# Designing a binder for an arginine-lined helix on the glycerol operon regulatory protein

A histidine sits on the helix at the center of this site, with an arginine right beside it in sequence and more arginines close by. It can take part in both packing and hydrogen bonding, while its neighbors bring positive charge. The target is the glycerol operon regulatory protein from Nesterenkonia, a type of regulator that binds DNA. Both the structures and the binding changes below were computed with a structure prediction model; nothing was tested in the lab.

Target sequence: MQSVDRALEILEVIHAHGGQLSLSELATQTGLPAPTAHRLLRTMIAKGYIRQLANRSYCLGEKLILLGEAAAARA

Starting binder sequence: SPADKKRAIDAFLSDGLQTIADLLEEIAAEQGGGPAEASEIKHLTPAQRKRVRRRLKKVVERANLDRYGIRITDATLDRFIDAYLAAA

Predicted starting complex, target first:
């Protein structure tokens, strides 16, 4: 479950810091080694939870819109 | 300056990690997979590792970190690759 905790933290850290962060900033904020953070980011990009911007920063991906709509529908 | 050195190191690390990620996607694609399959690769054959190392050496050359007294050895590259694979 460490990988799940880490992935969720990455999402929360991006949200808390203006919606986009560089790899270096993400590694600093999460305390993860840069290779670990990058590998998780690539997995999250592949699944649509993160998107990499043209400036190589990372932002929240459109999968979260889909999940948020589903959650809201049950409210 | 120490800040310039740190920025150069951070840029090199980001470029190297991106290079590994791109190569894993190429390897997955050769096997009929996409980015999701690439993100789950935990092992490389010796030939695949050599291929990744060759690409990383080009990143090392372009980074020119010798100007800051930093030498990136083959052993360092292998540890870098291992760390990336272990993070899967």
């Amino acid at each position: 479950m460490q990988s799940v905790d880490r992935a969720l933290e990455i999402l929360e850290v991006i949200h808390a810091h203006g919606g986009q962060l560089s790899l270096s900033e993400l590694a600093t904020q999460t305390g993860l080694p840069a290779p670990t953070a990058h590998r998780l980011l690539r997995t999250m990009i592949a699944k649509g939870y993160i998107r990499q911007l043209a400036n190589r920063s990372y932002c929240l991906g459109e999968k979260l819109i889909l999940l948020g709509e589903a959650a809201a529908a049950r409210a | 300056s120490p800040a310039d050195k740190k920025r150069a190191i951070d840029a090199f690390l980001s470029d190297g990690l991106q290079t590994i990620a791109d190569l894993l996607e190429e390897i997955a694609a050769e096997q009929g997979g996409g980015p999701a399959e690439a993100s789950e690769i935990k092992h490389l054959t010796p030939a695949q590792r050599k291929r990744v190392r060759r690409r990383l050496k080009k990143v090392v050359e372009r980074a020119n970190l010798d100007r800051y007294g930093i030498r990136i050895t083959d052993a360092t590259l292998d540890r870098f690759i291992d760390a990336y694979l272990a993070a899967a």

The histidine is target H38, and the arginines are R39 and R42 on helices and R56 on a strand. Small and greasy target residues, A34 and P35, lie near the histidine in sequence, and L23, S24 and Q52 line other parts of the site.

The binder is an 88-residue minibinder that uses mainly its first and fourth helices. On helix 1, D15 forms a salt bridge with R56, E25 forms one with R42, L17 packs against A34, P35 and H38, and A21 rests on R42. On helix 4, Y84 stacks against H38 and R39, hydrogen-bonds to H38, and makes a backbone hydrogen bond to R39. A83 and A87 pack nearby. Between the two, S39 and I41 offer backbone hydrogen bonds to R39.

## 1. A83I and Y84D

This double mutant swapped two neighbors on helix 4, alanine for isoleucine and tyrosine for aspartate. The pair is predicted to be damaging, so the parent sequence stayed as it was. A83 had packed on P35, and Y84 had covered H38 and R39 while hydrogen-bonding to H38. The model could not place the mutant reliably, so its new contacts can't be read. Aspartate has no aromatic ring to replace the lost packing, which may be part of the reason, but the two replacements were not separated.

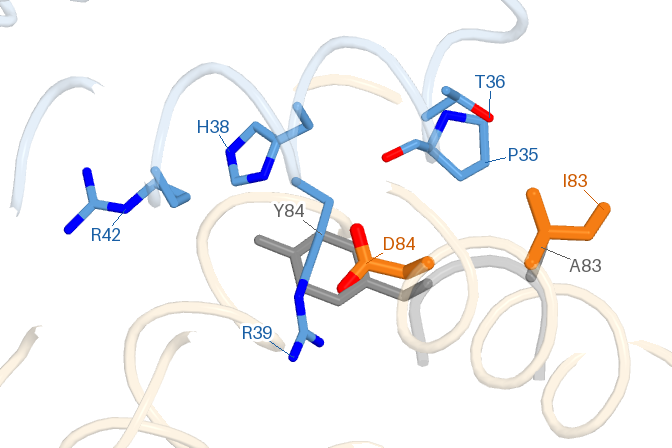
Close-up of Y84D and A83I laid onto the earlier design's pose, with old side chains gray, new ones orange, and target residues P35, T36, H38, R39 and R42 blue. These views use one predicted model apiece and draw its polar contacts as dashes; the text counts only contacts that most of the models share.

## 2. E25R

Here the glutamate near the end of helix 1 became arginine. The mutant is less likely to bind, by the model, and was not carried forward. In the parent sequence, E25 formed a salt bridge with target R42. The replacement puts a positive charge where a negative one had paired with an arginine, so repulsion is a likely cause. No dependable pose was predicted to show where R25 would go.

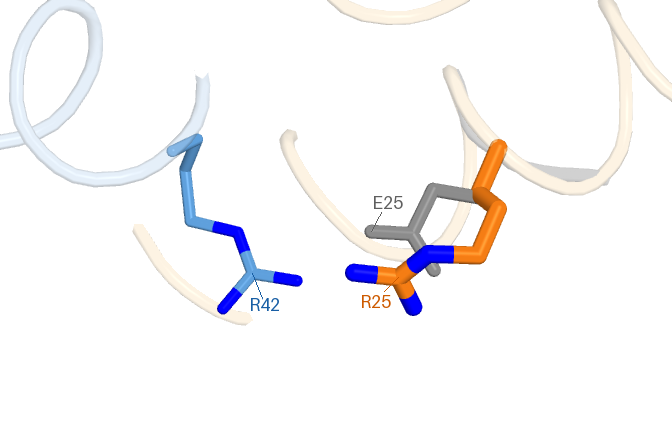
Close-up of E25R laid onto the earlier design's pose, with target residue R42.

## 3. L24F and Y84R

One replacement enlarged a helix 1 side chain that only grazed target R39; the other put arginine at the tyrosine position on helix 4. Computed binding went down, and the parent sequence was kept. Y84 had been packing on H38 and R39 and hydrogen-bonding to H38. An arginine there would bring positive charge toward R39, a plausible source of trouble. The mutant's pose was too uncertain to check this, and L24F may have contributed.

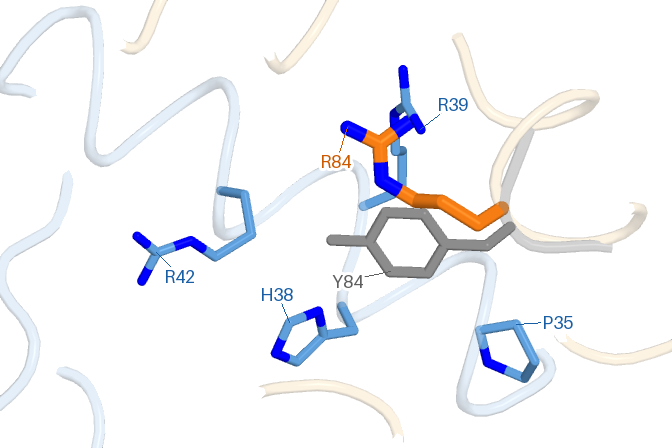
Close-up of Y84R laid onto the earlier design's pose, with target residues P35, H38, R39 and R42.

## 4. D10N and E40Q

Both replacements removed a negative charge while keeping a similar shape, D10 on helix 1 and E40 on helix 2. Predicted binding was unchanged, and the parent sequence stayed in place. D10 touched target S24 only lightly, and N10 did the same. E40 grazed R39, and so did Q40. Neither acid was in a salt bridge, which probably explains why losing the charges mattered so little.

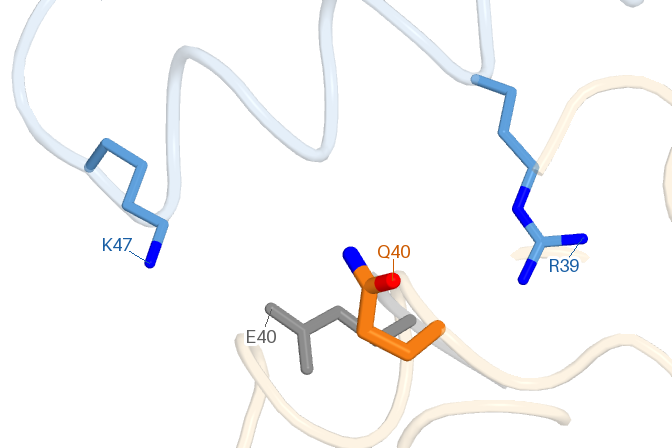
Close-up of E40Q, with target residues R39 and K47.

## 5. I41F and A87V

This mutant enlarged two side chains: I41, in the loop after helix 2, and A87, near the end of helix 4. The pair is predicted to be damaging, and neither change was kept. I41 had given a backbone hydrogen bond to R39, while A87 had packed on T36 and R39. Added bulk may have fit poorly in one or both places, but the model offered no trustworthy pose, and the pair can't be split.

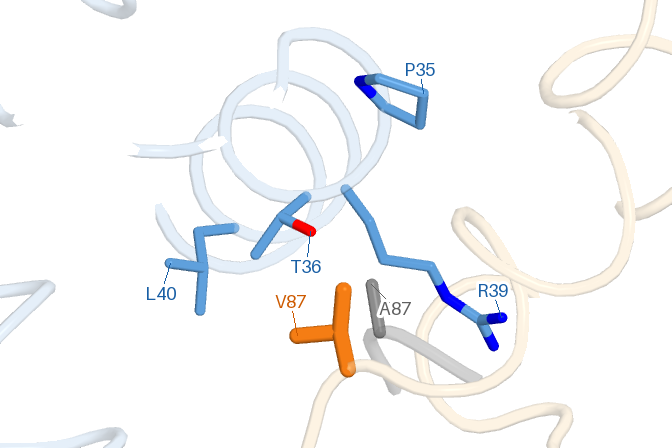
Close-up of A87V, with target residues P35, T36, R39 and L40.

## 6. S14T

Serine 14, on the target-facing side of helix 1, gained one methyl group by becoming threonine. The replacement is predicted to be tolerated, with no real change in binding, so the parent sequence was retained. S14 had made only slight contact with L23 and R56, and T14 had no lasting contact at all. A88, at the far end of the binder, now packed on R39. With so little at stake at position 14, a flat result is unsurprising.

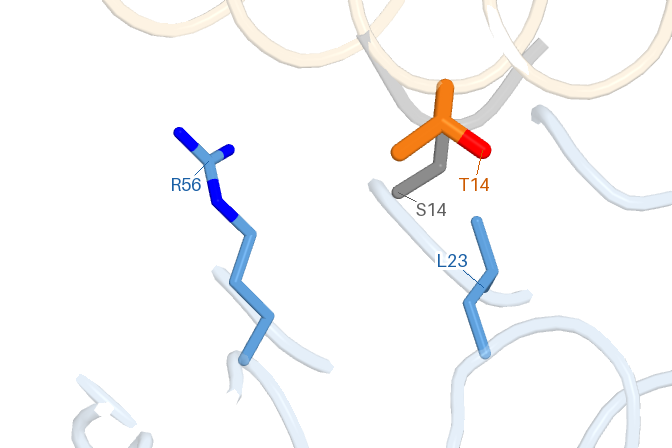
Close-up of S14T, with target residues L23 and R56.

## 7. A11R and Q18D

Two helix 1 positions took on charge: A11 became arginine and Q18 became aspartate. Predicted binding was improved, and this double mutant became the new parent sequence. Q18 had brushed several target residues without a firm contact. D18 hydrogen-bonded to H38 and formed a salt bridge with R56, while D22, itself unchanged, now paired with R42. R11 had no steady contact. A negative charge among arginines is the likeliest benefit, although A11R was not tested apart from it.

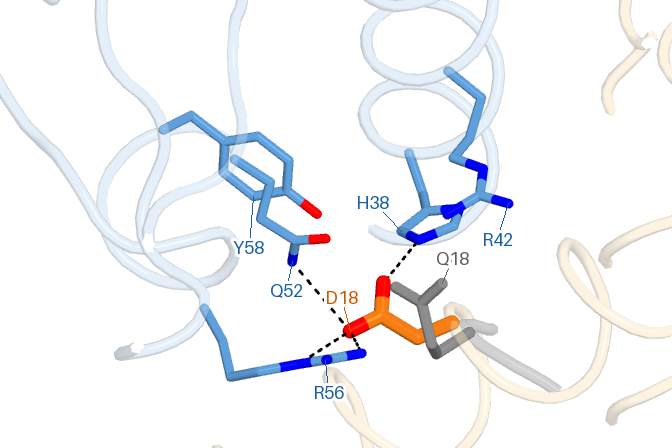
Close-up of Q18D, with target residues H38, R42, Q52, R56 and Y58.

## 8. Y84H

A single replacement turned the helix 4 tyrosine into histidine. Computed binding went down sharply, and the parent sequence stood. Y84 was now packing on P35, H38 and R39, hydrogen-bonding to H38, and making its backbone hydrogen bond to R39. Histidine is also aromatic, but it is smaller and has no phenol hydroxyl, so it probably can't replace both the packing and the polar contact. The predicted pose was not reliable enough to say more.

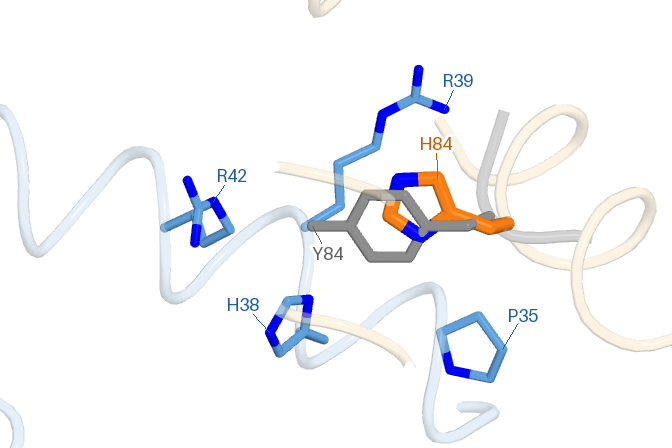
Close-up of Y84H, with target residues P35, H38, R39 and R42.

## 9. I41V and Y84F

Valine replaced the loop isoleucine, and phenylalanine replaced the helix 4 tyrosine. The mutant is less likely to bind, by the model, and was set aside. F84 kept its backbone hydrogen bond and its packing on R39, but lost the packing on P35 and H38 and the hydrogen bond to H38. Phenylalanine lacks the hydroxyl, which fits the loss of that bond. V41 had no steady contact, and its share of the effect is unknown. D18 also lost its salt bridge with R56.

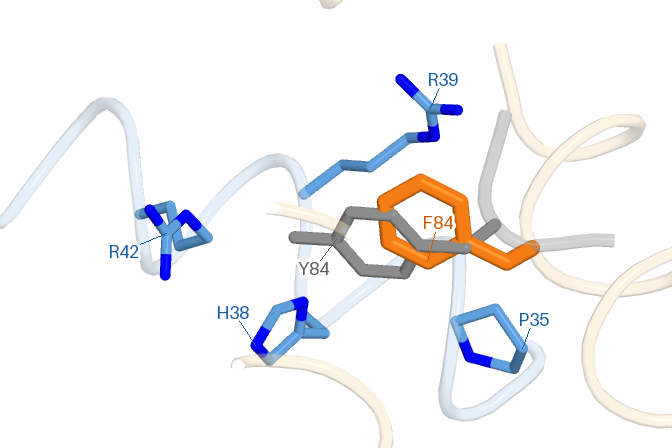
Close-up of Y84F, with target residues P35, H38, R39 and R42.

## 10. S14T and T76D

Threonine returned at position 14, this time alongside aspartate at position 76 on helix 4. The pair is predicted to be advantageous, and it became the parent sequence. T14 now packed on R56, where S14 had made only light contact, and binder L13 packed on target L23. There were costs: L17 lost its packing on A34 and P35, D18 lost its salt bridge with R56, and R11 sat close to that like-charged arginine. D76 did not touch the target. The extra methyl of threonine may help through packing, but the contacts don't settle which replacement mattered.

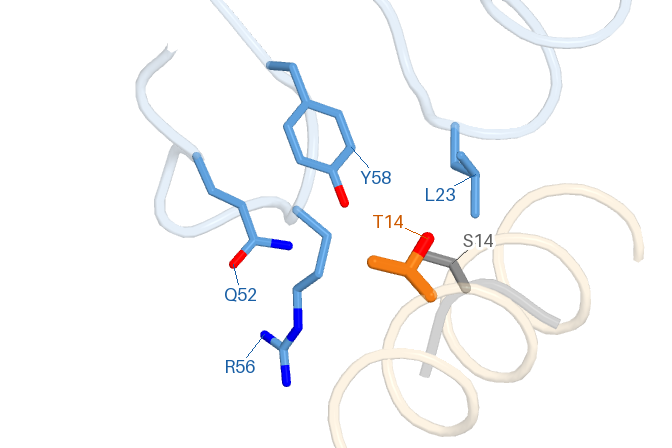
Close-up of S14T, with target residues L23, Q52, R56 and Y58.

## 11. L17F

Leucine 17, in the middle of the helix 1 contact surface, became phenylalanine. Predicted binding was improved, and because this was a single replacement, the gain belongs to it. The mutant became the new parent sequence. L17 had been packing on H38 alone; F17 packed on L23, A34, P35 and H38. A larger, aromatic side chain likely covers this greasy patch better.

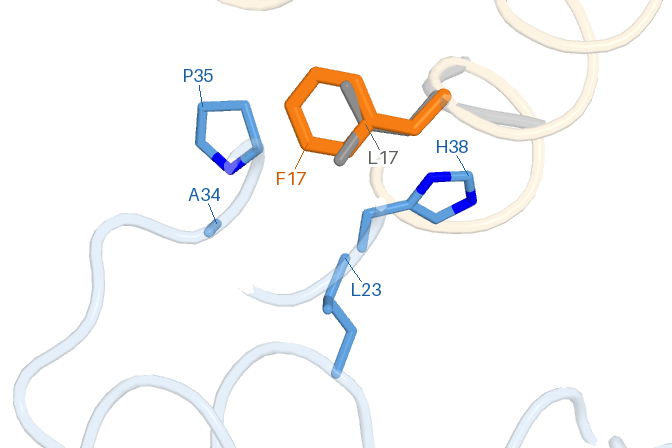
Close-up of L17F, with target residues L23, A34, P35 and H38.

## 12. I41D and Y84E

Both replacements introduced acids, one in the loop and one at the helix 4 tyrosine. The pair is predicted to be strongly damaging, and the parent sequence was unchanged. E84 still hydrogen-bonded to H38, but it lost all of tyrosine's packing and the backbone hydrogen bond to R39. D41 found no steady partner. Negative charge near R39 was evidently not enough here, probably because glutamate lacks the aromatic surface. The effect of I41D can't be separated out.

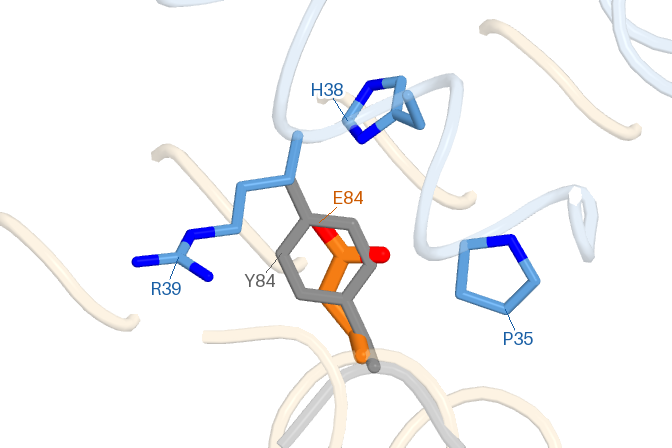
Close-up of Y84E, with target residues P35, H38 and R39.

## 13. L85M

Next to the tyrosine, leucine 85 became methionine. Computed binding held steady, so the parent sequence remained. L85 only skimmed R39, and M85 did likewise. The two side chains are similar in size and both are nonpolar, which suits a flat result. The backbone hydrogen bond from S39 to R39 disappeared in this pose without any predicted penalty.

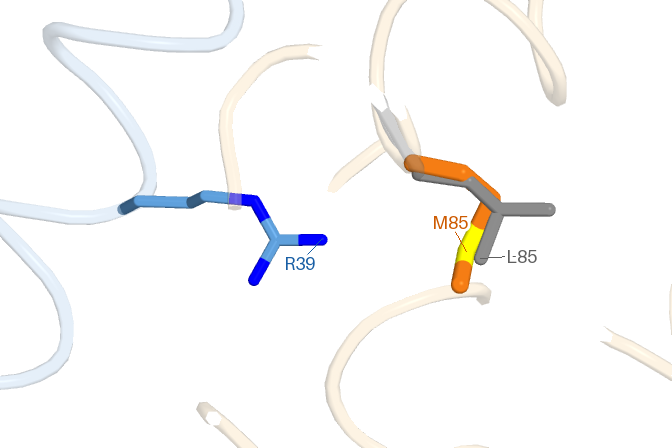
Close-up of L85M, with target residue R39.

## 14. Y84K

Lysine took the place of the helix 4 tyrosine, with no other change. Predicted binding was greatly reduced, and the mutant was dropped. The parent's Y84 packed on P35, H38 and R39 and hydrogen-bonded to H38. Lysine has no ring, and it carries a positive charge into a region that already holds R39; either could account for the loss. The model gave no clear placement for K84.

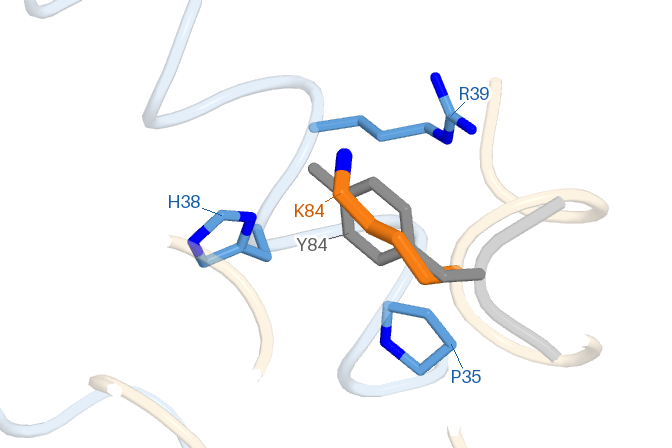
Close-up of Y84K laid onto the earlier design's pose, with target residues P35, H38 and R39.

## 15. D10A and E25N

Two acids on helix 1 were removed, D10 to alanine and E25 to asparagine. The double mutant is predicted to be damaging, and the parent sequence was kept. D10 had by now gained a hydrogen bond to S24, which A10 could not make. E25 had held a salt bridge with R42, while N25 only grazed that arginine. The loss of charge at position 25 is a reasonable suspect, but the two effects remain combined.

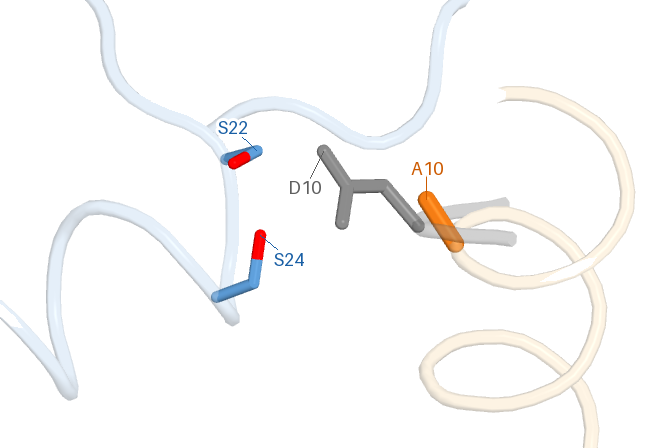
Close-up of D10A, with target residues S22 and S24.

## 16. R11K and A87W

The first replacement exchanged one positive side chain for another on helix 1; the second put the largest natural side chain in place of alanine on helix 4. Computed binding fell steeply, and neither was adopted. K11 still packed on R56, as R11 had. W87 lost alanine's packing on P35 and made only faint contact with T36 and R39. Tryptophan's bulk may not fit there, although R11K can't be fully excluded.

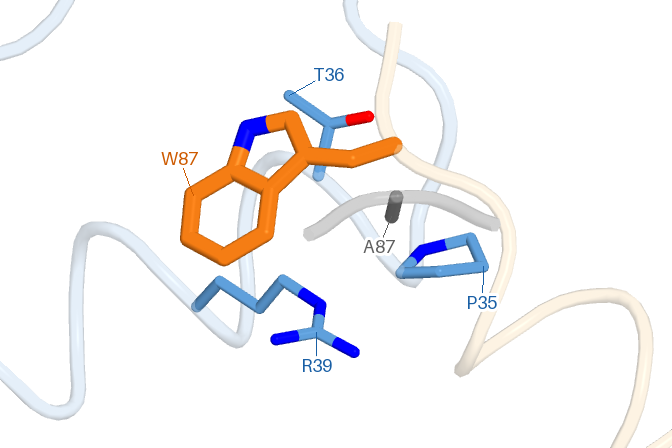
Close-up of A87W, with target residues P35, T36 and R39.

## 17. D18N and D22P

Asparagine replaced one helix 1 aspartate and proline replaced another, a turn further along. The pair is predicted to be severely damaging, so the parent sequence held. D18 had bonded to H38 and Q52 and formed a salt bridge with R42; N18 kept hydrogen bonds to H38 and Q52 but lost the charge pairing. D22's salt bridge with R42 was reduced to a slight touch by P22. Proline also tends to disrupt helices, so lost charge may not be the whole story.

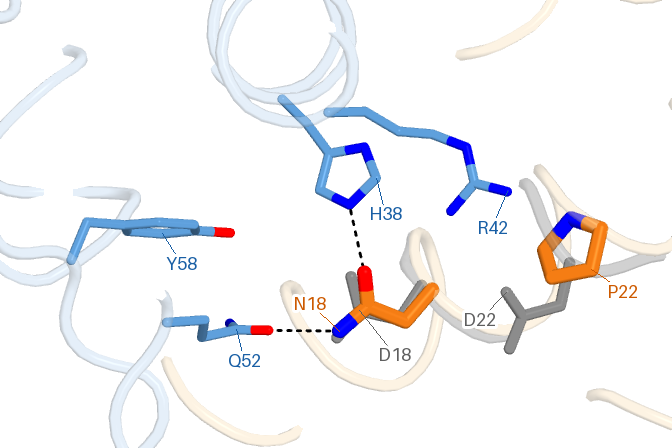
Close-up of D18N and D22P, with target residues H38, R42, Q52 and Y58.

## 18. A21D and L24Q

Two more helix 1 positions became polar, A21 as aspartate and L24 as glutamine. Predicted binding was much reduced, and the parent sequence survived. The new contacts look attractive: D21 formed salt bridges with R39 and R42, and Q24 hydrogen-bonded to R39. Against that, D18 lost its hydrogen bond to Q52, and S39 lost its backbone hydrogen bond to R39. The contacts don't explain so large a drop, and they show that added polar bonds need not mean stronger predicted binding.

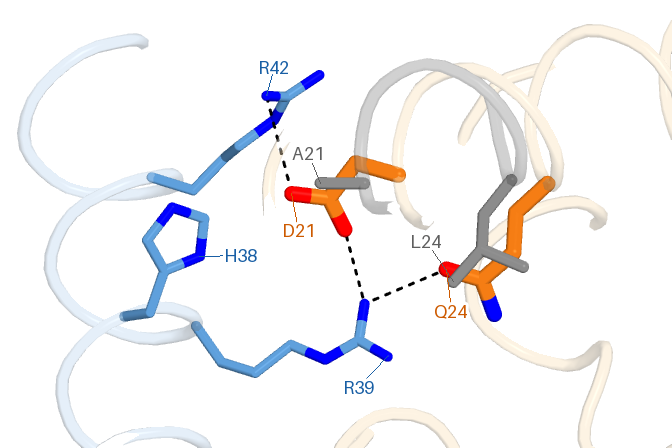
Close-up of A21D and L24Q, with target residues H38, R39 and R42.

## 19. D10E and L24R

Glutamate lengthened the acid at position 10, and arginine replaced leucine 24. The mutant is less likely to bind, by the model, and was not carried forward. E10 gained contacts, packing on S22 and hydrogen-bonding to S24 and to the backbone of L23 and S24. R24, however, sat close to the like-charged R39, as did binder K42. Repulsion around R39 may outweigh the gains at position 10, though the pair was never separated.

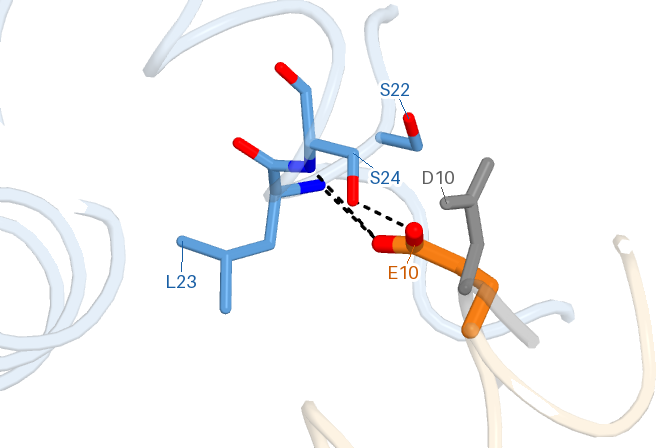
Close-up of D10E, with target residues S22, L23 and S24.

## The best design

The best design overall is the L17F mutant, which carries A11R, S14T, L17F, Q18D and T76D relative to the start. Its computed binding is far better than the starting design's, and its interface is predicted with confidence.

Final binder sequence: SPADKKRAIDRFLTDGFDTIADLLEEIAAEQGGGPAEASEIKHLTPAQRKRVRRRLKKVVERANLDRYGIRITDADLDRFIDAYLAAA

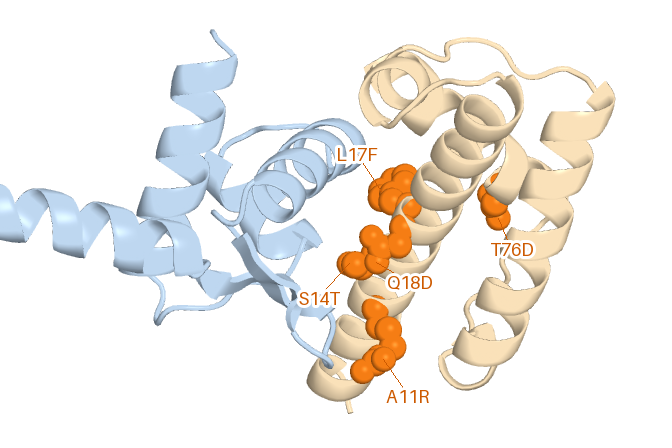
The whole final complex, with the target pale blue, the binder pale orange, and the side chains that differ from the start shown as orange spheres.

## What this target wants from a binder

The predictions favor a tyrosine at binder position 84, facing P35, H38 and R39. Histidine and lysine were each strongly damaging alone, and aspartate, arginine, phenylalanine and glutamate all appeared in weaker pairs. Keeping only the ring, or only the hydrogen bond to H38, did not preserve predicted binding in those pairs.

Position 17 calls for a large aromatic side chain against L23, A34, P35 and H38. Phenylalanine's gain over leucine is the clearest single improvement.

The arginines favor acids on helix 1. E25 should stay negative, since reversing its charge was damaging by itself. D18 and D22 pair with R42 in the final model, and D15 pairs with R56, though D15 was never varied. The case for D18 is supported by one improved pair and one damaging pair, so its own share is uncertain. More acid is not automatically better: the pair containing A21D fared badly despite new salt bridges.

Threonine at position 14 is acceptable and may help by packing on R56, but it was neutral alone in the starting design. The contributions of R11 and D76 are unresolved; D76 made no target contact when introduced.

The predictions advise against positive charge at positions 25 and 84, and urge caution about it at 24, near R39. They also suggest keeping position 87 small, since both pairs that enlarged it lost predicted binding. Position 10 tolerated asparagine in an early pair, so its hydrogen bond to S24 looks useful but unproven. Position 85 accepts a similar nonpolar side chain.